Designing a minibinder against a YlxR domain-containing protein

The starting design is an 87-residue helical minibinder that sits against its target, a YlxR domain-containing protein from the Terrabacteria group, mainly through helix 3, with some help from helix 1.

Starting design: SLRRLIKIFFRREERVVRMFLRGESFDSVRREFLKLRRVYLRIMRLYKRLPEKDSEIDHLVVGAKNNFFDAADSLLRRFGVDLYLNQ

Target: MPKPRKIPVRMCVGCRARNDKRNLLRVVRTPEQEVVIDPTGKRAGRGAYLCPRVECLRKAVKSRALERALGVAVSPEVLERLEASFNQEGNHE

Predicted starting complex, target first:
């Protein structure tokens, strides 16, 4: 009889909190080298997880944790695009 | 060193991702994933022994851990095989 599957836990690269991966937003570097939000967690590529709060995104960029997790620099233009996406994904302002 | 192992981890992870996306056989992808798992386990063993935590190393290890389990999730979804650490 197979073991019951538990929801996988991941760690936010901004604040280091552990959470169900369903409660985190995944940012992925695609094989085409684009950095995008992956809402389903199924996009192929090297990824990083963040709390759905723009503060965690900003902390991860400032500390270079996101750059290190993705293996690619996060330019100011990419950060601005991600911030806009976090506001849409993380809340309904 | 730990930094070198982490670089090796991400090179192998990229290879596994490329093979997975190209639709390579289960046996080929599994073989490469098991090499990745071996590197991951060595990273975690060395990381646990560190007396002090370097912020840069911590960020890299978190990244390796997250991506290792994402790769295992992808293989489970496509091939139905649990290649986590409990095999």
């Amino acid at each position: 009889m197979p073991k019951p599957r538990k929801i996988p836990v991941r760690m936010c690269v901004g604040c280091r909190a552990r959470n169900d991966k369903r409660n985190l937003l995944r940012v992925v570097r695609t094989p085409e080298q684009e950095v995008v939000i992956d809402p389903t967690g199924k996009r192929a590529g090297r990824g990083a997880y963040l709390c759905p709060r723009v503060e965690c995104l900003r902390k991860a960029v400032k500390s270079r944790a996101l750059e290190r997790a993705l293996g690619v620099a996060v330019s100011p233009e990419v950060l601005e695009r991600l911030e806009a996406s976090f506001n849409q994904e993380g809340n309904h302002e | 060193s730990l930094r070198r192992l982490i670089k090796i981890f991400f090179r192998r992870e990229e290879r596994v991702v490329r093979m997975f996306l190209r639709g390579e056989s289960f046996d080929s992808v599994r073989r490469e994933f098991l090499k990745l798992r071996r590197v991951y386990l060595r990273i975690m063993r060395l990381y646990k022994r560190l007396p002090e935590k370097d912020s840069e190393i911590d960020h890299l290890v978190v990244g390796a851990k997250n991506n290792f389990f994402d790769a295992a999730d992808s293989l489970l979804r496509r091939f139905g095989v649990d290649l986590y650490l409990n095999q």

Along the binder's helix 3, Glu56, His59 and Leu60 gather around the target's Arg68, and Val62 rests on the target's Met11. Further along, Asn66, Asn67, Asp70 and Asp73 meet a target surface that includes Arg10, Lys21, Arg26, Arg46 and Tyr49. From helix 1, Phe10 leans on the target's Arg46, and Leu21 on its Pro31 and Ala44.

All the structures and binding outcomes here come from computation, and none has been measured. Each mutant is made from, and compared with, the best design so far, which we call the working design.

As long as E13N, E56K and F69N are included together, the binder is predicted to underperform the working design. Binder Glu13 and Phe69 only graze the target, whereas Glu56 forms a salt bridge with the target's Arg68. The mutant cannot be placed reliably. A lysine facing that arginine would turn attraction into repulsion, though the other mutations may share the blame.

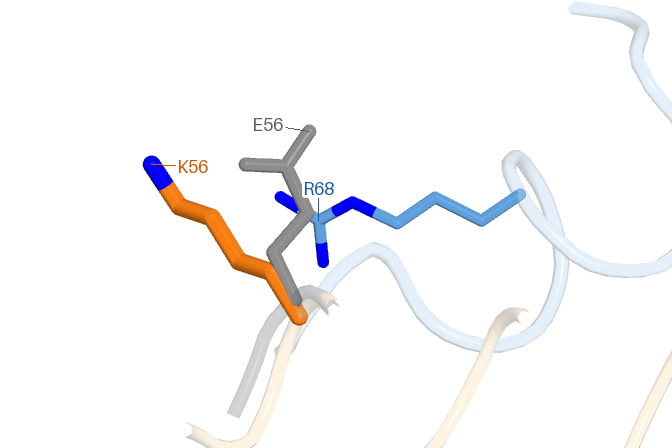
E56K beside target Arg68, laid onto the working design's pose, with the old side chain gray, the new one orange and target residues blue. Each close-up shows one of several predicted models, with close polar atoms joined by dashes; some don't hold up in repeat predictions, and the text doesn't count them.

In comparison to the working design, the binder carrying N66M and F69N shows a large loss of predicted affinity. Binder Asn66 lies against the target's Arg10 and Tyr49 and hydrogen bonds to the backbone of its Met11. No dependable pose emerges for the mutant. Methionine lacks the amide that makes this bond, a plausible cause, but its effect is not separated from that of F69N.

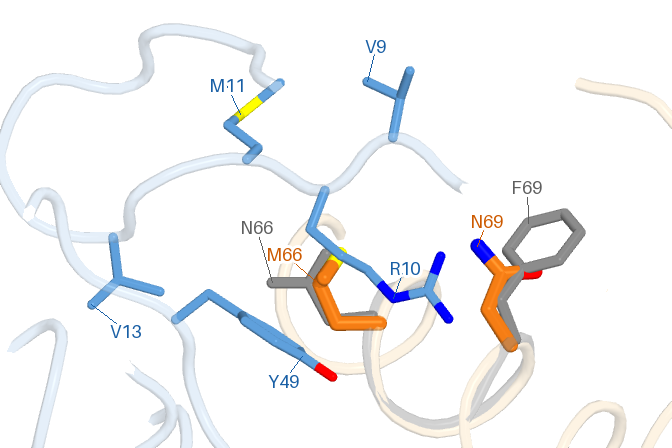
N66M and F69N laid onto the working design's pose, near target Arg10, Met11 and Tyr49.

What S55D does to modelled binding is essentially nothing. Neither serine nor aspartate holds a lasting contact from this helix 3 position, and elsewhere binder Leu21 slips off the target's Pro31. The working design stays as it is.

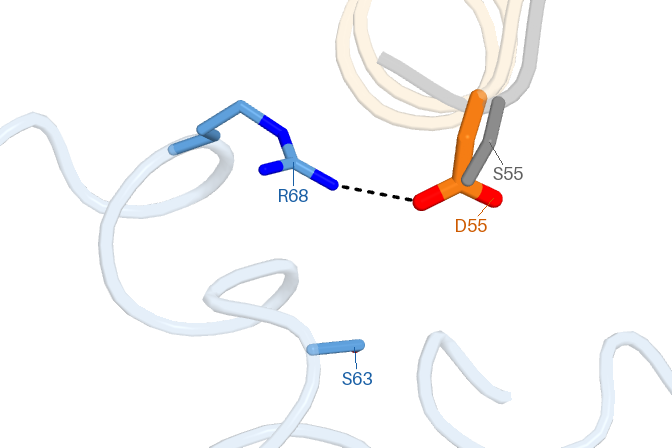
S55D with target Ser63 and Arg68.

The computed affinity of the L76K mutant, set against the working design, comes out behind. Leu76, on binder helix 3, has no persistent partner on the target, and the mutant's placement is uncertain, so the contacts do not explain the loss. Extra positive charge near a basic target is one possibility.

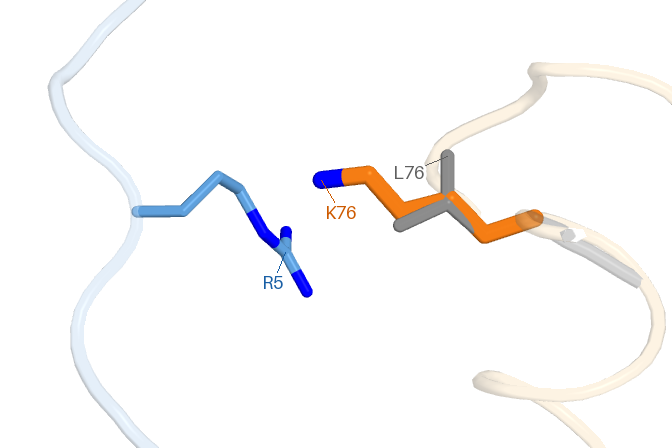
L76K laid onto the working design's pose, near target Arg5.

L60M with D73Y is likely a setback for predicted binding. Binder Leu60 rests on the target's Arg68, while Asp73 pairs with the target's Arg10 and Lys21. The mutant finds no convincing pose. Tyrosine cannot supply the charge for those salt bridges, which seems a bigger disturbance than exchanging leucine for methionine, although either could contribute.

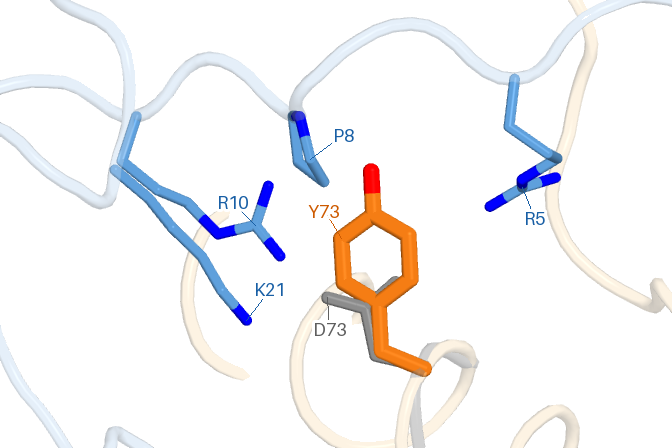
D73Y laid onto the working design's pose, among target Arg5, Pro8, Arg10 and Lys21.

With D58Q and H59D, the binder is predicted to rank far above the working design. On helix 3, Asp58 hardly reaches the target's Arg16, but the longer Gln58 lies along it and hydrogen bonds to it. Binder His59 touches the target's Ala65 and Arg68, hydrogen bonding to the latter. Asp59 keeps that packing and forms salt bridges with the target's Arg16 and Arg68. In effect, the negative charge moves one position along, to where it seems better placed between the arginines. The credit belongs to the pair, and both mutations enter the working design.

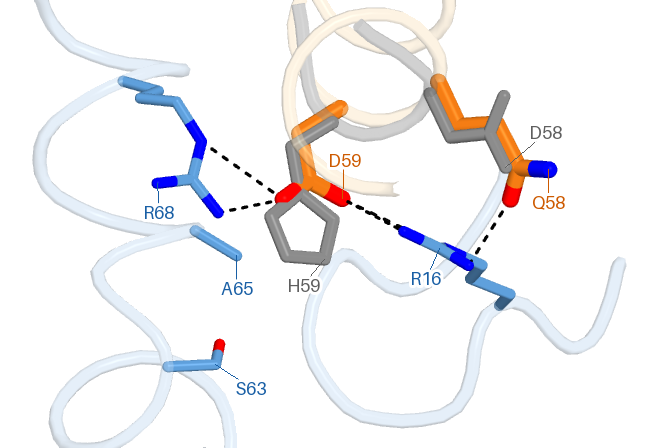
H59D and D58Q with target Arg16, Ala65 and Arg68.

As long as N66V is included, the binder is expected to underperform this new working design. Valine still touches the target's Arg10 and Tyr49, but its hydrocarbon side chain cannot hydrogen bond to the Met11 backbone. Some contacts with the target's Arg16 and Ala65 also disappear. This single mutation suggests that packing alone is not enough at binder position 66.

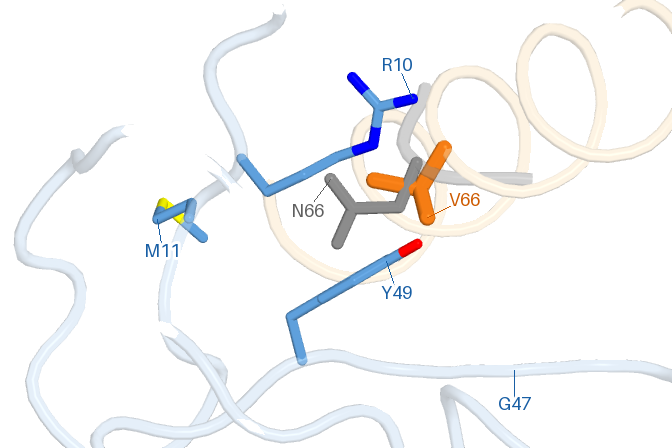
N66V with target Arg10, Met11, Gly47 and Tyr49.

In comparison to the working design, the binder carrying F10E, L60F and F69K shows a loss of computed affinity. Binder Glu10 keeps the packing against the target's Arg46 and adds a salt bridge, while Phe60 rests on the target's Arg68 as leucine does. Binder Lys69 hydrogen bonds to the backbone of the target's Val9, but presses a positive charge against its Arg10. That repulsion may outweigh the gains, which include new helix 1 contacts with the target's Ala44 and Gly45, though no single cause is isolated.

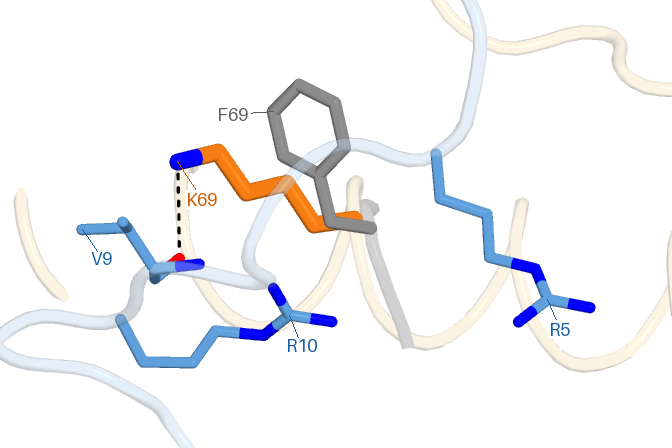
F69K with target Arg5, Val9 and Arg10.

What F10L, D59L and R77V together do to predicted binding is reduce it sharply. The mutant, which has no trustworthy pose, gives up the binder's Phe10 ring against the target's Arg46 and its Arg77 against the target's Lys42. It also loses the Asp59 carboxylate between the target's Arg16 and Arg68. Leucine offers those arginines no charge, making D59L the leading suspect.

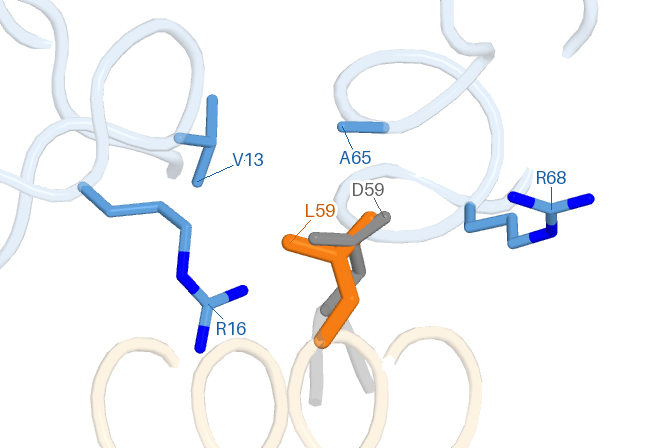
D59L with target Val13, Arg16, Ala65 and Arg68.

The modelled affinity of the mutant with L21Y and D70Y comes out far behind. Binder Leu21 nestles against the target's Pro31 and Ala44, while Asp70 forms salt bridges with the target's Arg10 and Arg26 and hydrogen bonds to its Tyr49. The mutant cannot be positioned with confidence. Tyrosine adds bulk at both sites and removes the charge at 70, and either change could disrupt the fit.

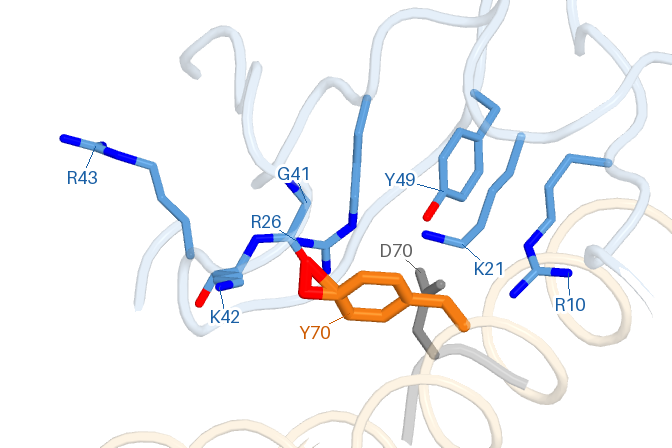
D70Y with target Arg10, Lys21, Arg26 and Tyr49.

R77D is likely a wash for predicted affinity. Binder Arg77, on helix 3, touches the target's Lys42 and sits near the like charge of its Lys21, while the short aspartate keeps no regular contact. Relief from repulsion may offset the lost packing. The mutation is not kept.

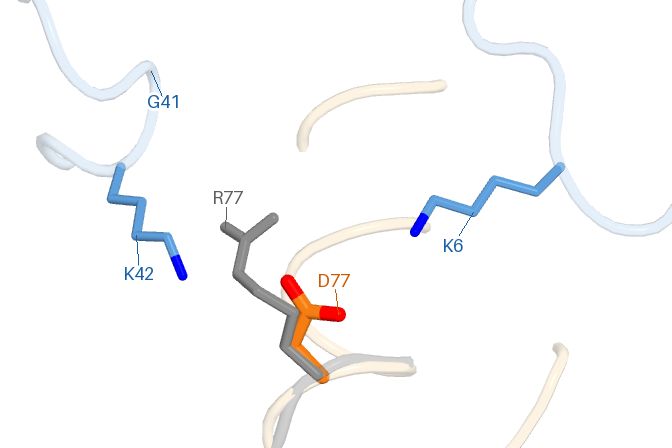
R77D with target Lys6, Gly41 and Lys42.

With N67Y and D73E, the binder is expected to rank far below the working design. Binder Tyr67 still lies on the target's Arg46 but loses the asparagine's hydrogen bond to the Gly47 backbone. Binder Glu73 keeps the salt bridges to the target's Arg10 and Lys21, drops the one to Arg5 and touches Pro8. A new salt bridge from binder Glu14 to the target's Arg46 does not rescue the mutant. The lost backbone bond may matter most, but the two mutations are not tested apart.

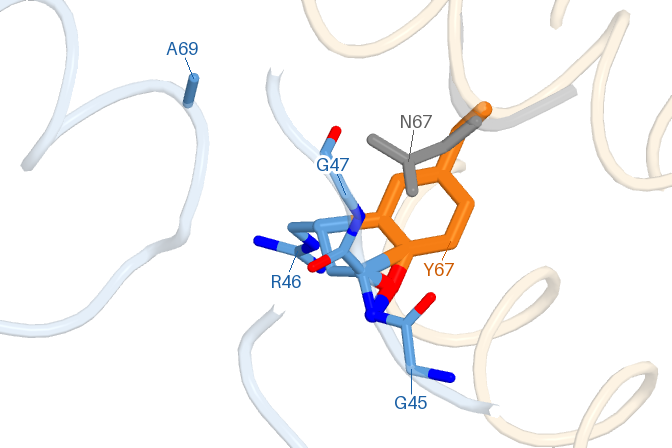
N67Y with target Gly45, Arg46, Gly47 and Ala69.

As long as R77E is the only change, the binder is predicted to track the working design closely. Glutamate reaches further than aspartate and turns the contact with the target's Lys42 into a salt bridge. Since arginine, aspartate and glutamate all fare alike, charge at binder position 77 seems to matter little, and Arg77 stays.

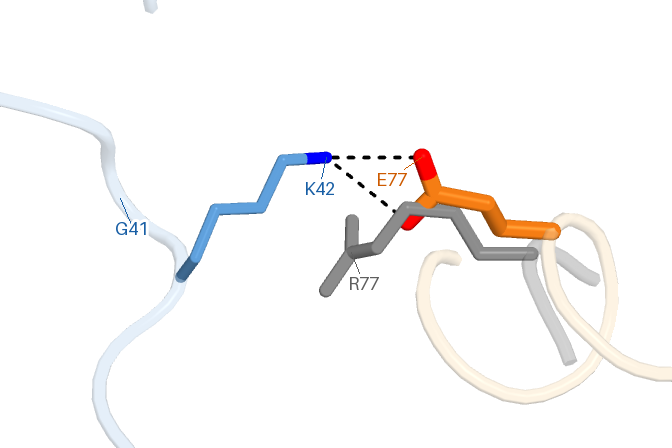
R77E with target Gly41 and Lys42.

In comparison to the working design, the binder carrying K65M shows a gain in predicted affinity. Lys65, on helix 3, holds a positive charge near the target's Arg18. Methionine is similarly long but neutral, and it settles against the target's Met11. The gain probably reflects less repulsion, a new hydrophobic contact, or both. K65M joins the working design.

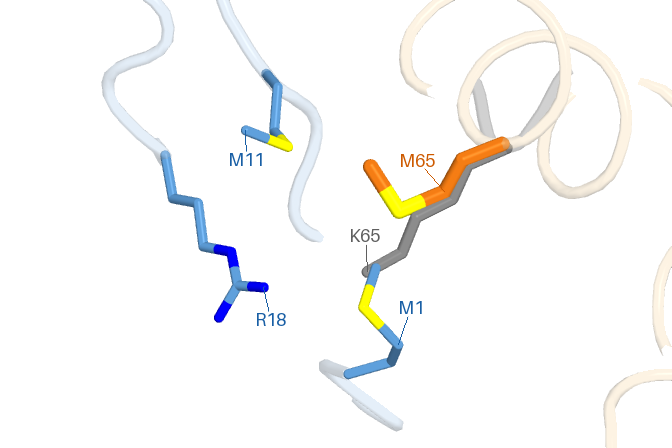
K65M with target Met1, Met11 and Arg18.

What D70A does to computed binding is reduce it greatly. Alanine scarcely reaches the target's Arg10 and Arg26, so the salt bridges go, along with the hydrogen bond to its Tyr49. Binder Met65 and Asn66 also lose their hold on the target's Met11. Because this lone mutation adds no bulk, it points to the Asp70 carboxylate itself as an anchor.

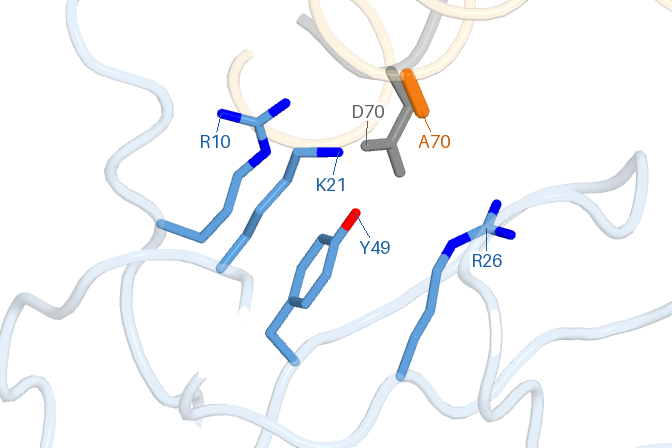
D70A with target Arg10, Lys21, Arg26 and Tyr49.

The predicted affinity of the mutant with M65L and D70L, set against the working design, comes out far behind. Binder Leu65 preserves the contact with the target's Met11, but Leu70 merely rests on the target's Arg26, with none of the aspartate's polar bonds. Tyrosine, alanine and leucine differ widely in size, so the missing carboxylate is the simplest explanation for all three losses.

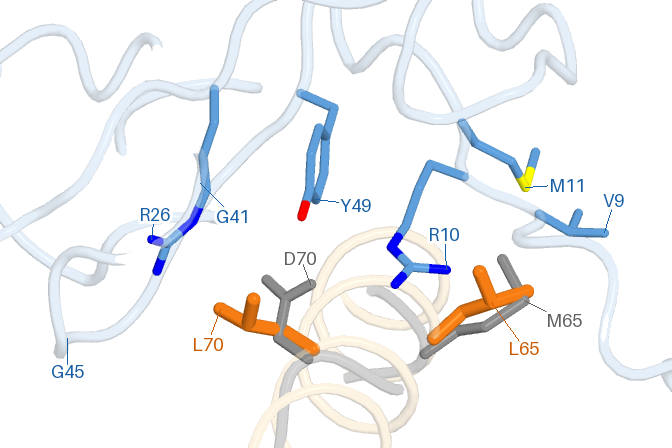
D70L and M65L with target Arg10, Met11, Arg26 and Tyr49.

The combination of E13H, S55D and Q58T is likely an improvement in modelled binding. On helix 1, Glu13 only brushes the target's Gly45 and Arg46, whereas His13 lies against that arginine. Binder Ser55 by now has a backbone hydrogen bond to the target's Arg16, and Asp55 keeps it and adds a salt bridge. Binder Thr58 still touches Arg16 but gives up the glutamine's hydrogen bond. Recall that S55D alone makes no difference to the starting design: its changed neighbours may now make it useful, or the gain may come from the other mutations. All three are carried forward.

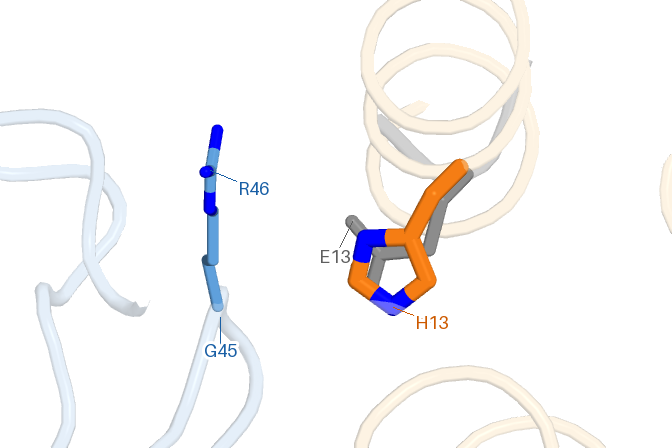
E13H with target Gly45 and Arg46.

With D59E and L60A, the binder is predicted to rank below the working design. Binder Glu59 keeps the salt bridge to the target's Arg68 but loses the one to Arg16, as well as the aspartate's packing. Ala60 no longer reaches the target's Arg68. Binder positions 55, 56 and 58 also shed contacts, while helix 1 gains some. Side-chain length appears to matter here as well as charge, though either mutation could be responsible.

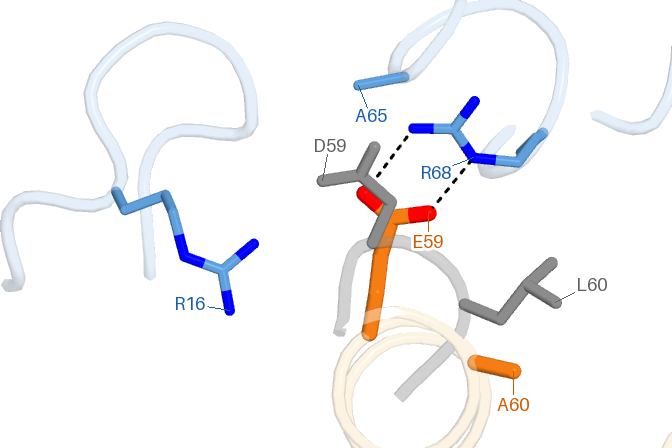
D59E and L60A with target Arg16, Ala65 and Arg68.

As long as L76Y and L85R are included together, the binder is expected to stay level with the working design. Binder Tyr76 lies against the target's Arg5, which leucine only skims, and loop position 85 holds no stable contact as either residue. Meanwhile binder His13 comes away from the target's Arg46, so small changes may cancel. Neither mutation is kept.

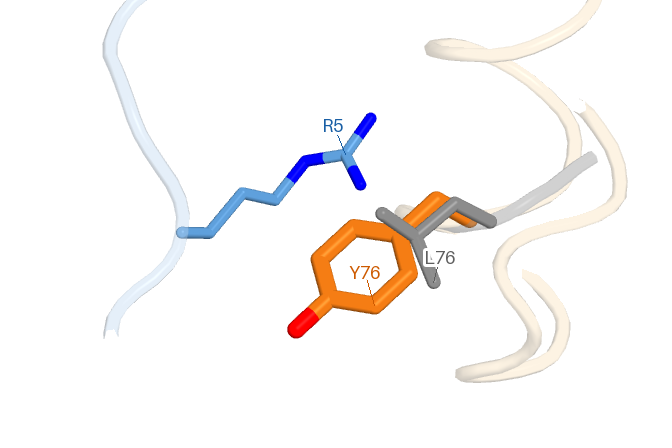
L76Y with target Arg5.

The best design overall carries E13H, S55D, D58T, H59D and K65M relative to the start. It is predicted to bind far better than the starting design, and its interface is modelled with confidence.

Final design: SLRRLIKIFFRRHERVVRMFLRGESFDSVRREFLKLRRVYLRIMRLYKRLPEKDDEITDLVVGAMNNFFDAADSLLRRFGVDLYLNQ

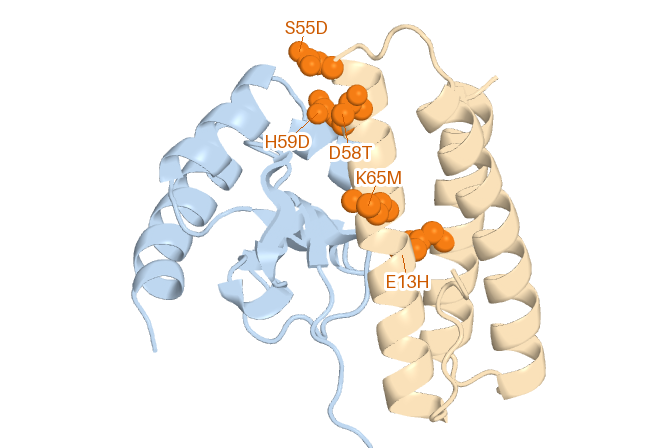
The whole final complex, with the target pale blue, the binder pale orange and the side chains that differ from the start as orange spheres.

Against this arginine-rich target, the predictions favor well-placed aspartates along binder helix 3. The clearest case is Asp70, facing the target's Arg10, Arg26 and Tyr49. Support for Asp59, between the target's Arg16 and Arg68, and for Asp73, beside its Arg10 and Lys21, comes from combined mutations. The predictions also favor asparagine at binder position 66, and probably at 67, where the amides hydrogen bond to the target's backbone.

Around these polar anchors, the favored design sets hydrophobic Met65 and Val62 on the target's Met11, Leu60 on its Arg68, and the rings of Phe10 and His13 on its Arg46, while Asp55 and Thr58 engage its Arg16. The predictions argue against replacing the anchors with hydrophobic or aromatic side chains, and against lysine near the target's arginines, most directly at binder position 65. Negative charge is not rewarded everywhere, as binder position 77 shows: it seems to count most where a short side chain can meet neighbouring positive groups at once.